# Design review: a minibinder for a Flexivirga DUF1232 protein

An aspartate flanked by two glutamates marks this site on a DUF1232 domain-containing protein from Flexivirga. Small and hydrophobic residues line the helical surface beside it, and two arginines lie farther along. All structures and effects described here are computed, not measured.

Target sequence: MGDAIEGIGLARLLASASFRRSREVAAQLAGDAAGLRQLLADVERKVFAVGSLTSSPRGVHVDIAGAMVEAHLEELTEPGLTAERRAVLTSDPRPRVVIAALHYLVTERDVVPDWLPTGHLDDLLVLQWASDVARGDLPLV

Starting binder, 79 residues: NEEEEEEEEEKKRFLKYAILYFKRIVRRLRRKGHFISEEEVKEEIKELKEILKKKKNALVTFEAMIKQIFRFVLFILNR

Backbone model:
């Protein structure tokens, strides 16, 4: 069935060099407020340039992921944040997986991907997975 | 108990996600030319908070909030 085929393709995407690179970047961004603001700006630019990203049923996950990163950013910049709480926030794997998925979304090829009918499917599958993990719907393992 | 406290904490986190998601949608709709008053934004946030009170399970609560936001979007697009 379609979910089984998507599951096999998703596993390859999550193991890909491109996504591993995004996970490495996400680990560094998790404590970087300025970098996270830039990431969110890049996501908005991508959504505007590729209008079909948010018009599909799976496109909702772009904005949910954006909201999760905004929530993380708000906590990271809260006045009176202790070093202990900052360390907990920075090491939380849930925001990291969502940040990685958004970084993966924005580091694809330029505006031309619109002529590739499958060019956005992998982005949306990764974002759906990240959203499910962050919600506790799937394990973080 | 601890399990109920963890579920309520997660529901509160999901409300925060839903409100931020809703605000991102409102910004995008306004940028596309749709008129949405601040009163309408506040009322929708109030509706999301009411959903928080009505449901016990955090994931079910979040899904209900997302559905409520979809209904709001359809209302704006069809007015």
């Amino acid at each position: 069935m379609g979910d089984a085929i998507e599951g096999i393709g998703l596993a390859r995407l999550l193991a890909s060099a491109s996504f591993r690179r995004s996970r490495e970047v996400a680990a560094q961004l998790a404590g970087d407020a300025a970098g996270l603001r830039q990431l969110l700006a890049d996501v908005e630019r991508k959504v505007f340039a590729v209008g079909s990203l948010t018009s599909s049923p799976r496109g909702v996950h772009v904005d949910i992921a954006g909201a999760m990163v905004e929530a993380h950013l708000e906590e990271l910049t809260e006045p009176g944040l202790t070093a202990e709480r900052r360390a907990v926030l920075t090491s939380d794997p849930r925001p990291r997986v969502v940040i990685a998925a958004l970084h993966y979304l924005v580091t694809e090829r330029d505006v031309v991907p619109d002529w590739l009918p499958t060019g956005h499917l992998d982005d949306l599958l990764v974002l759906q997975w990240a959203s499910d993990v962050a919600r506790g719907d799937l394990p973080l393992v | 108990n601890e399990e109920e406290e963890e579920e309520e904490e997660e529901k509160k986190r999901f409300l925060k996600y839903a409100i931020l998601y809703f605000k991102r949608i409102v910004r995008r709709l306004r940028r596309k030319g749709h008129f949405i008053s601040e009163e309408e934004v506040k009322e929708e946030i109030k509706e999301l908070k009411e959903i928080l009170k009505k449901k016990k399970n955090a994931l079910v609560t979040f899904e209900a909030m997302i559905k409520q936001i979809f209904r709001f979007v359809l209302f704006i697009l069809n007015r």

The binder meets the target through its helices 1 and 3. Every mutation is in the binder, and each mutant is compared with its parent, the best design up to that point.

## 1. R28N

Binder R28, in helix 1, forms salt bridges with target E44 and D63 and rests against V47. R28N likely disfavors complex formation by a wide margin. The mutant has no reliable pose, probably because a short, neutral asparagine cannot bridge the two carboxylates. R28 stays.

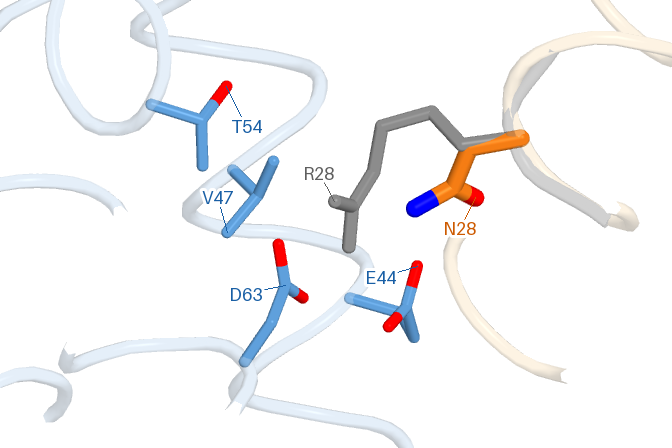
R28N, laid onto the parent's pose near target E44, V47 and D63, with the old side chain gray, the new one orange and target residues blue. These views use one predicted model apiece and draw its polar contacts as dashes; a bond that most other predictions lack is treated as absent in the text.

## 2. Y17W/Y21K/R24N

All three positions lie in helix 1. Binder Y17 touches target M68 and A71, Y21 covers V60, D63 and I64, and R24 pairs with E44, D63 and E70. The triple mutant's predicted binding falls far below the parent's. No dependable pose emerges. Both packing and charge pairing may suffer, but no single mutation can be blamed, and all three are dropped.

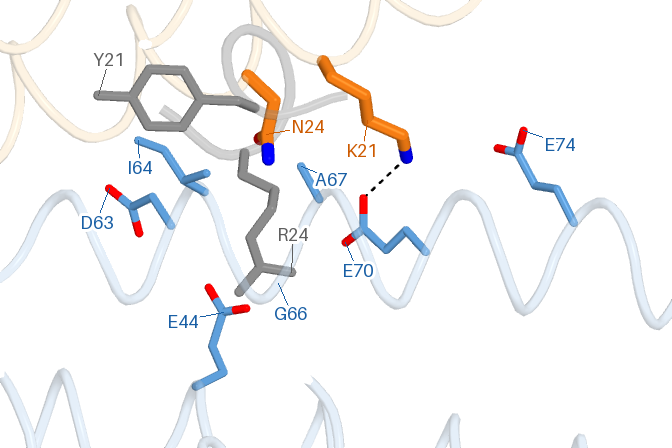
R24N and Y21K near target E44, D63, I64 and E70.

## 3. F62L

Binder F62, in helix 3, lies against target R135. Under F62L, predicted affinity drops sharply. The mutant's placement is uncertain, but leucine plausibly lacks the flat face that an aromatic ring offers arginine. F62 stays.

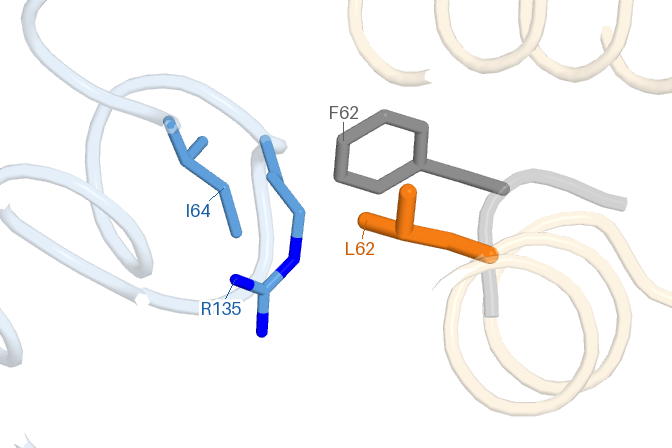
F62L near target I64 and R135.

## 4. R27F

Binder R27, in helix 1, makes a salt bridge with target E70. As long as R27F is included, the binder is expected to underperform the parent. No convincing pose is found. Phenylalanine cannot pair with a carboxylate, which may explain the loss, and R27 stays.

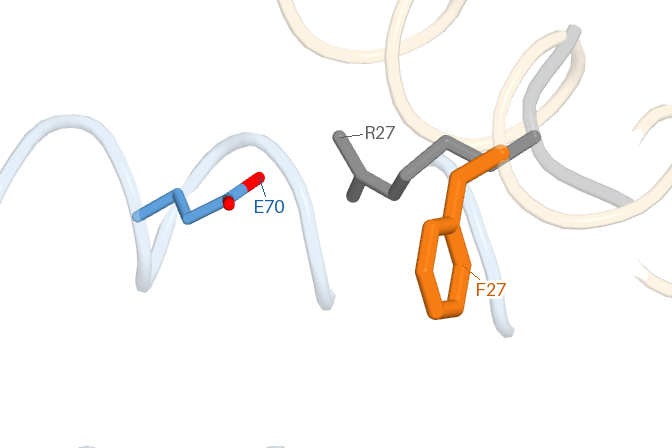
R27F near target E70.

## 5. L20H

Binder L20, in helix 1, sits against target A67, E70 and A71. With L20H, binding is expected to increase relative to the parent. Histidine keeps those contacts and also reaches E74, while binder K16 loses target A71 and E74, and binder R28 leaves target V47. A ring that can donate hydrogen bonds probably suits this border of alanines and glutamates. L20H is carried forward.

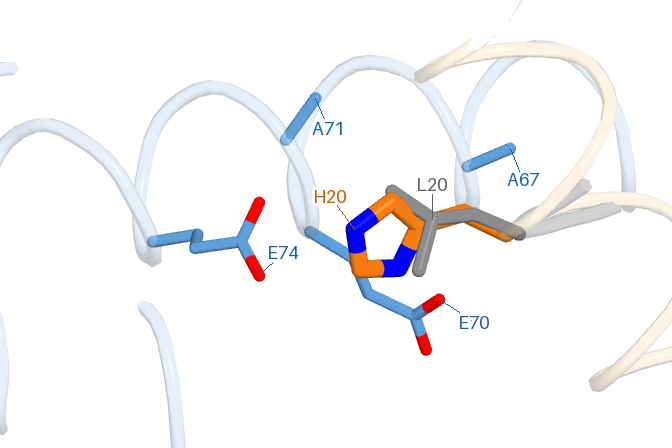
L20H among target A67, E70, A71 and E74.

## 6. R24M

Binder R24 pairs with target E44, D63 and E70, hydrogen-bonds to the D63 backbone and lies along G66 and A67. With R24M in place, predicted binding is much weaker than the parent's. The mutant finds no trustworthy pose. Methionine is long but uncharged, so the acidic cluster seems to need the charged tip. R24 stays.

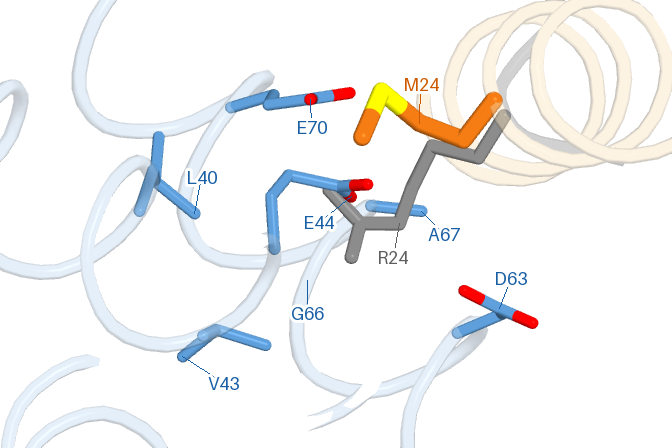
R24M, laid onto the parent's pose near target E44, D63, G66, A67 and E70.

## 7. E10K

Binder E10, in helix 1, forms a salt bridge with target R94. E10K likely favors complex formation. The bridge is gone and lysine only grazes target R135, so the contacts do not explain the gain, though added positive charge may suit a largely acidic site. E10K joins the parent.

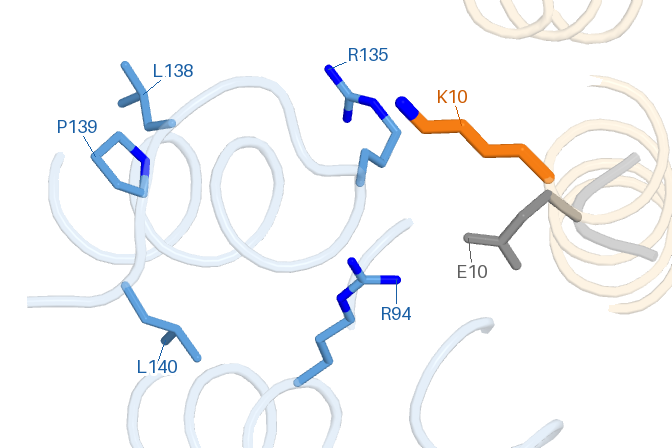
E10K near target R94 and R135.

## 8. L59E

Binder L59, in helix 3, touches target D137, in a loop. The L59E mutant is predicted to outperform the parent. Glutamate forms a salt bridge with target R135, and binder K10 gains a hydrogen bond to that arginine's backbone. These additions apparently outweigh the like charge of nearby D137. L59E is kept.

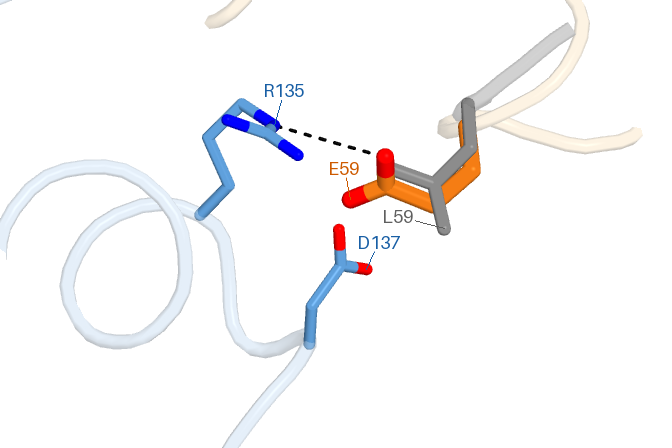
L59E beside target R135 and D137.

## 9. Y21R

Binder Y21 covers target V60, D63 and I64. Under Y21R, computed affinity falls steeply. No reliable pose remains. Arginine could in principle pair with D63, but the valine and isoleucine probably need a hydrophobic ring over them. The mutation is dropped.

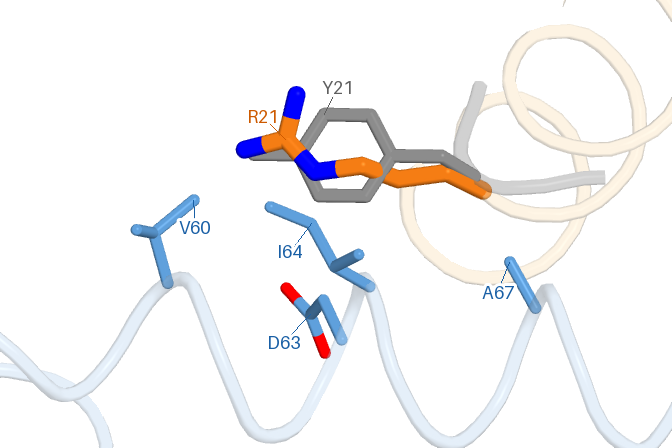
Y21R near target V60, D63, I64 and A67.

## 10. R13A

Binder R13, in helix 1, lies against target R94 despite their like charges and hydrogen-bonds to the backbone of A134. A binder carrying R13A is expected to bind far more weakly than the parent. Alanine makes no lasting contact with the target, suggesting that arginine's packing and hydrogen bonding are worth more than the repulsion costs. R13 stays.

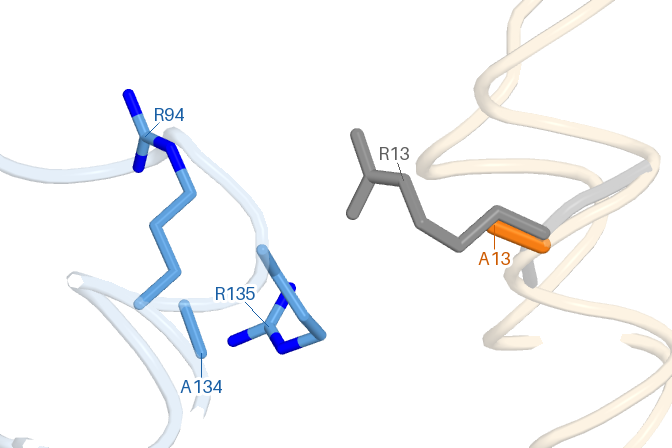
R13A near target R94, A134 and R135.

## 11. F14Q

Binder F14, in helix 1, rests on target R135. With F14Q, binding is expected to decrease. Glutamine still touches R135, and binder Y17 now does too. Binder K10 trades its backbone hydrogen bond for contacts with target G136 and D137, and binder E59 loses its bridge to R135. The phenyl ring may help position that arginine, and F14 stays.

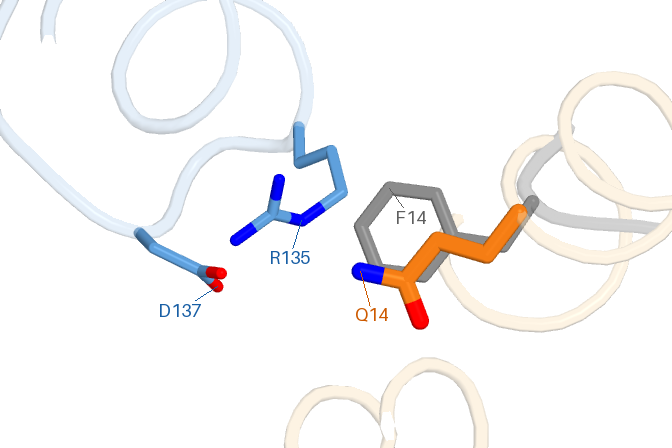
F14Q near target R135 and D137.

## 12. E63K

Binder E63, in helix 3, has no consistent contact with the target. With E63K in place, predicted binding is stronger than the parent's. Lysine makes no steady contact either, while binder K10 loses its hydrogen bond to target R135 and binder K16 its bridge to target E75. The contacts leave the gain unexplained, although longer-range attraction to the target's acids is possible. E63K is carried forward.

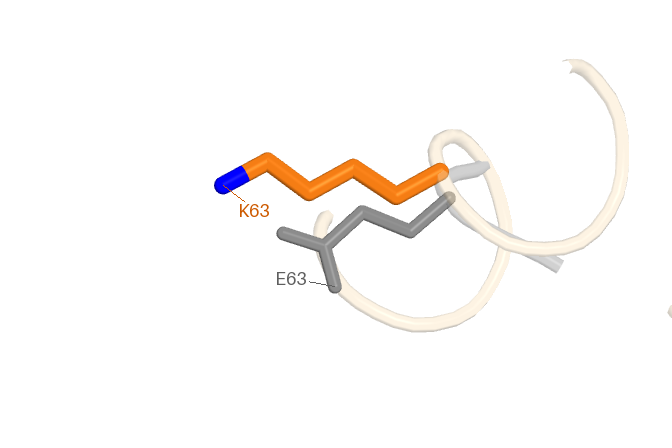
E63K, with no target residue close enough to be drawn.

## 13. H20L

Binder H20 lies against target A67, E70 and A71 and hydrogen-bonds to E74. H20L likely disfavors complex formation, and strongly. Leucine restores the original packing but cannot make the hydrogen bond. Together with mutant 5, this points to the polar contact as histidine's advantage. H20 stays.

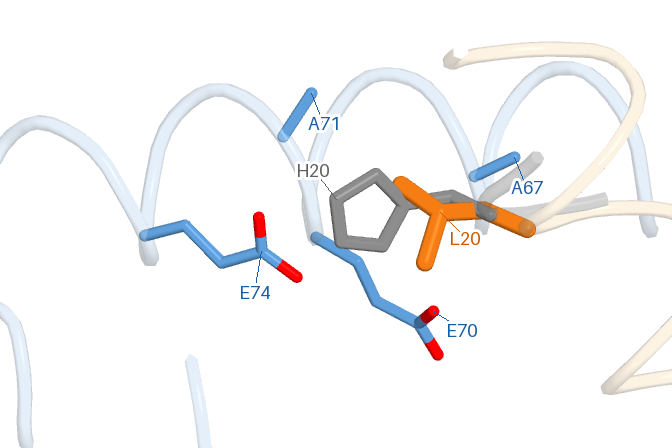
H20L among target A67, E70, A71 and E74.

## 14. F14H

Binder F14 again starts out against target R135. The F14H mutant's predicted binding lags far behind the parent's. Histidine touches R135 and hydrogen-bonds to its backbone, while binder Y17 gains contact with R135 and binder K16 pairs with target E75. These extra contacts do not account for the loss. As with glutamine, a polar side chain seems a poor substitute for the phenyl ring, so F14 stays.

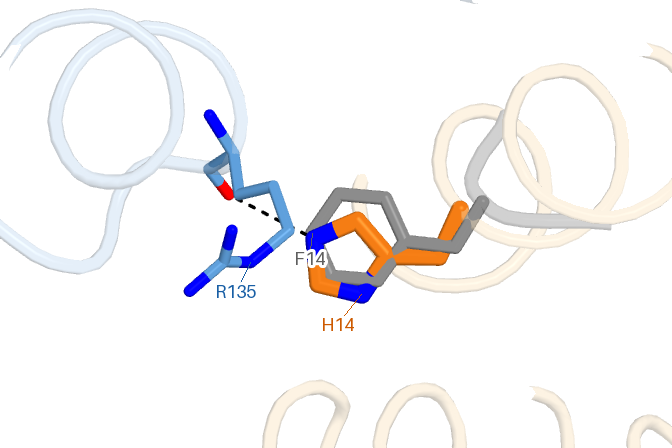
F14H beside target R135.

## 15. E59R

Binder E59 pairs with target R135 and touches the like-charged D137. Under E59R, predicted affinity goes down sharply. Arginine bridges to D137 instead, giving up R135 and bringing positive charge near it. The choice of partner appears to matter more than simply having a salt bridge. E59 stays.

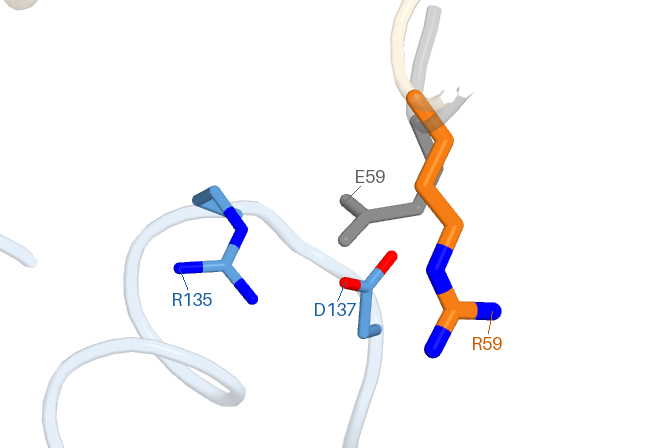
E59R near target R135 and D137.

## 16. Y21F/I25K/I69T

In helix 1, binder Y21 covers target V60, D63 and I64, and I25 just brushes D63. Binder I69, in helix 3, has no steady target contact. With all three included, the binder is expected to outbind the parent.

F21 keeps tyrosine's contacts, K25 forms a salt bridge with target D63, and T69 remains off the interface. Binder E59 also loses its close approach to target D137. The new bridge is a plausible contributor, but no mutation is tested alone. All three are carried forward.

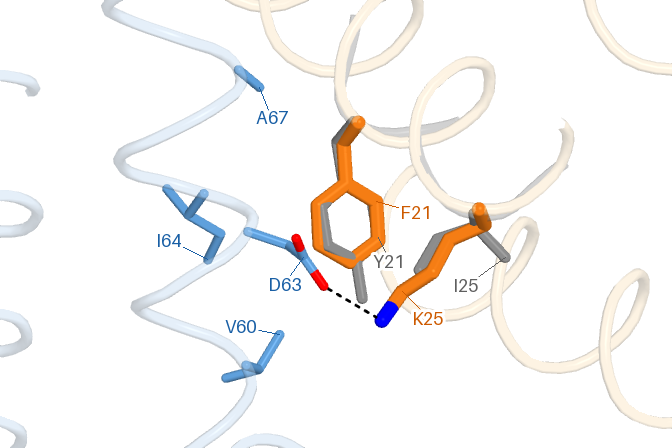
Y21F and I25K near target V60, D63, I64 and A67.

## 17. F62Y

Binder F62 now touches both I64 and R135 of the target. With F62Y, binding is expected to stay about level with the parent. Tyrosine keeps R135 but loses I64, and binder R13 regains its hydrogen bond to the target A134 backbone. Given the leucine result, the shared aromatic ring is probably what counts. F62 is retained.

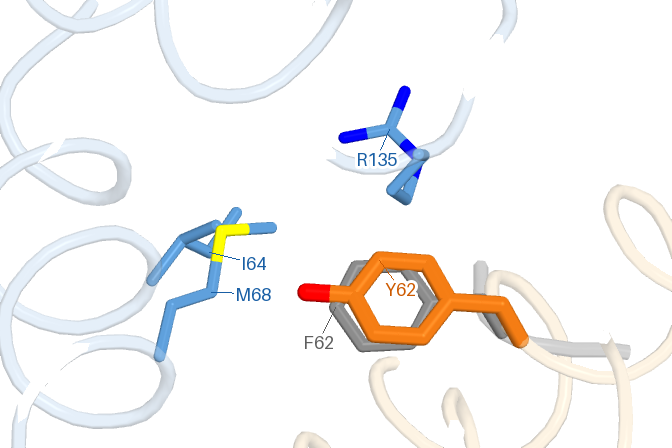
F62Y near target I64, M68 and R135.

## 18. R31Q

Binder R31, in helix 1, makes a salt bridge with target E44. With R31Q in place, predicted binding is about the same as the parent's. Glutamine has no persistent target contact. The bridge may be redundant because binder R24 and R28 also engage E44. The parent keeps R31.

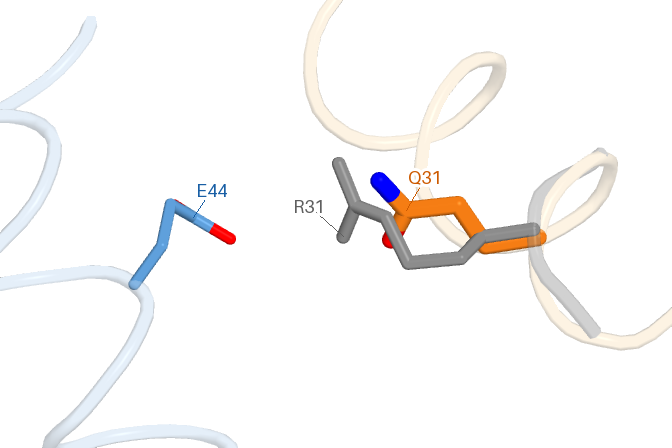
R31Q near target E44.

## 19. F14Q

Binder F14 still rests on target R135, now in a parent that has gained the changes from mutants 12 and 16. F14Q likely disfavors complex formation here too. Glutamine touches R135 and hydrogen-bonds to its backbone, but binder E59 again loses its bridge to R135 and sits close to target D137. Binder H20 also loses a hydrogen bond to target E70. The repeat supports a role for the phenyl ring in organizing contacts around R135, and F14 stays.

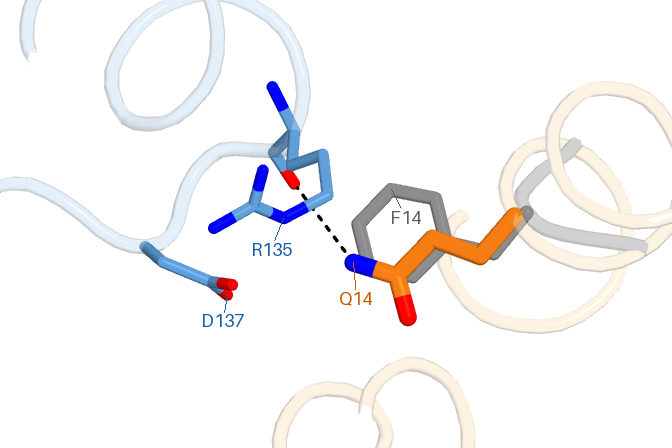
F14Q in the updated parent, near target R135 and D137.

## The resulting design

The best design is mutant 16, which carries E10K/L20H/Y21F/I25K/L59E/E63K/I69T. It is predicted to bind far better than the starting design, with a confidently modelled interface.

Final sequence: NEEEEEEEEKKKRFLKYAIHFFKRKVRRLRRKGHFISEEEVKEEIKELKEILKKKKNAEVTFKAMIKQTFRFVLFILNR

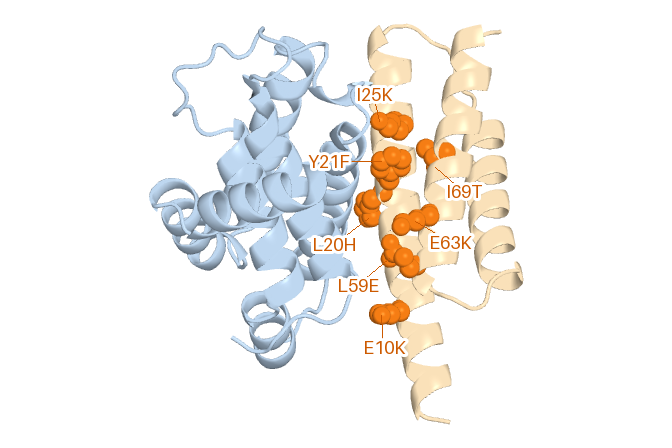
The final complex, with the target pale blue, the binder pale orange and side chains that differ from the start shown as orange spheres.

## What this target wants

The predictions favor arginines at binder positions 24 and 28 against the target's acidic cluster of E44, D63 and E70, supported by R27. The neutral replacements tried at these positions all lower predicted binding, whereas R31 appears dispensable. Lysine at 25 fits the same pattern, though its own contribution is untested.

Beside that cluster, they favor phenylalanine or tyrosine at binder 21 over target V60 and I64, and disfavor a positive charge there. At binder 20, histidine beats leucine, probably by hydrogen-bonding to target E74.

Around target R135, the preferred arrangement is phenylalanine at binder 14, an aromatic ring at 62 and glutamate at 59, with binder R13 against target R94 nearby. The changes to avoid are polar residues at 14, leucine at 62 and alanine at 13. Lysines at binder 10 and 63 help for reasons the contacts leave open, but positive charge is not favored everywhere: at 59, the predictions call for an acid that pairs with target R135.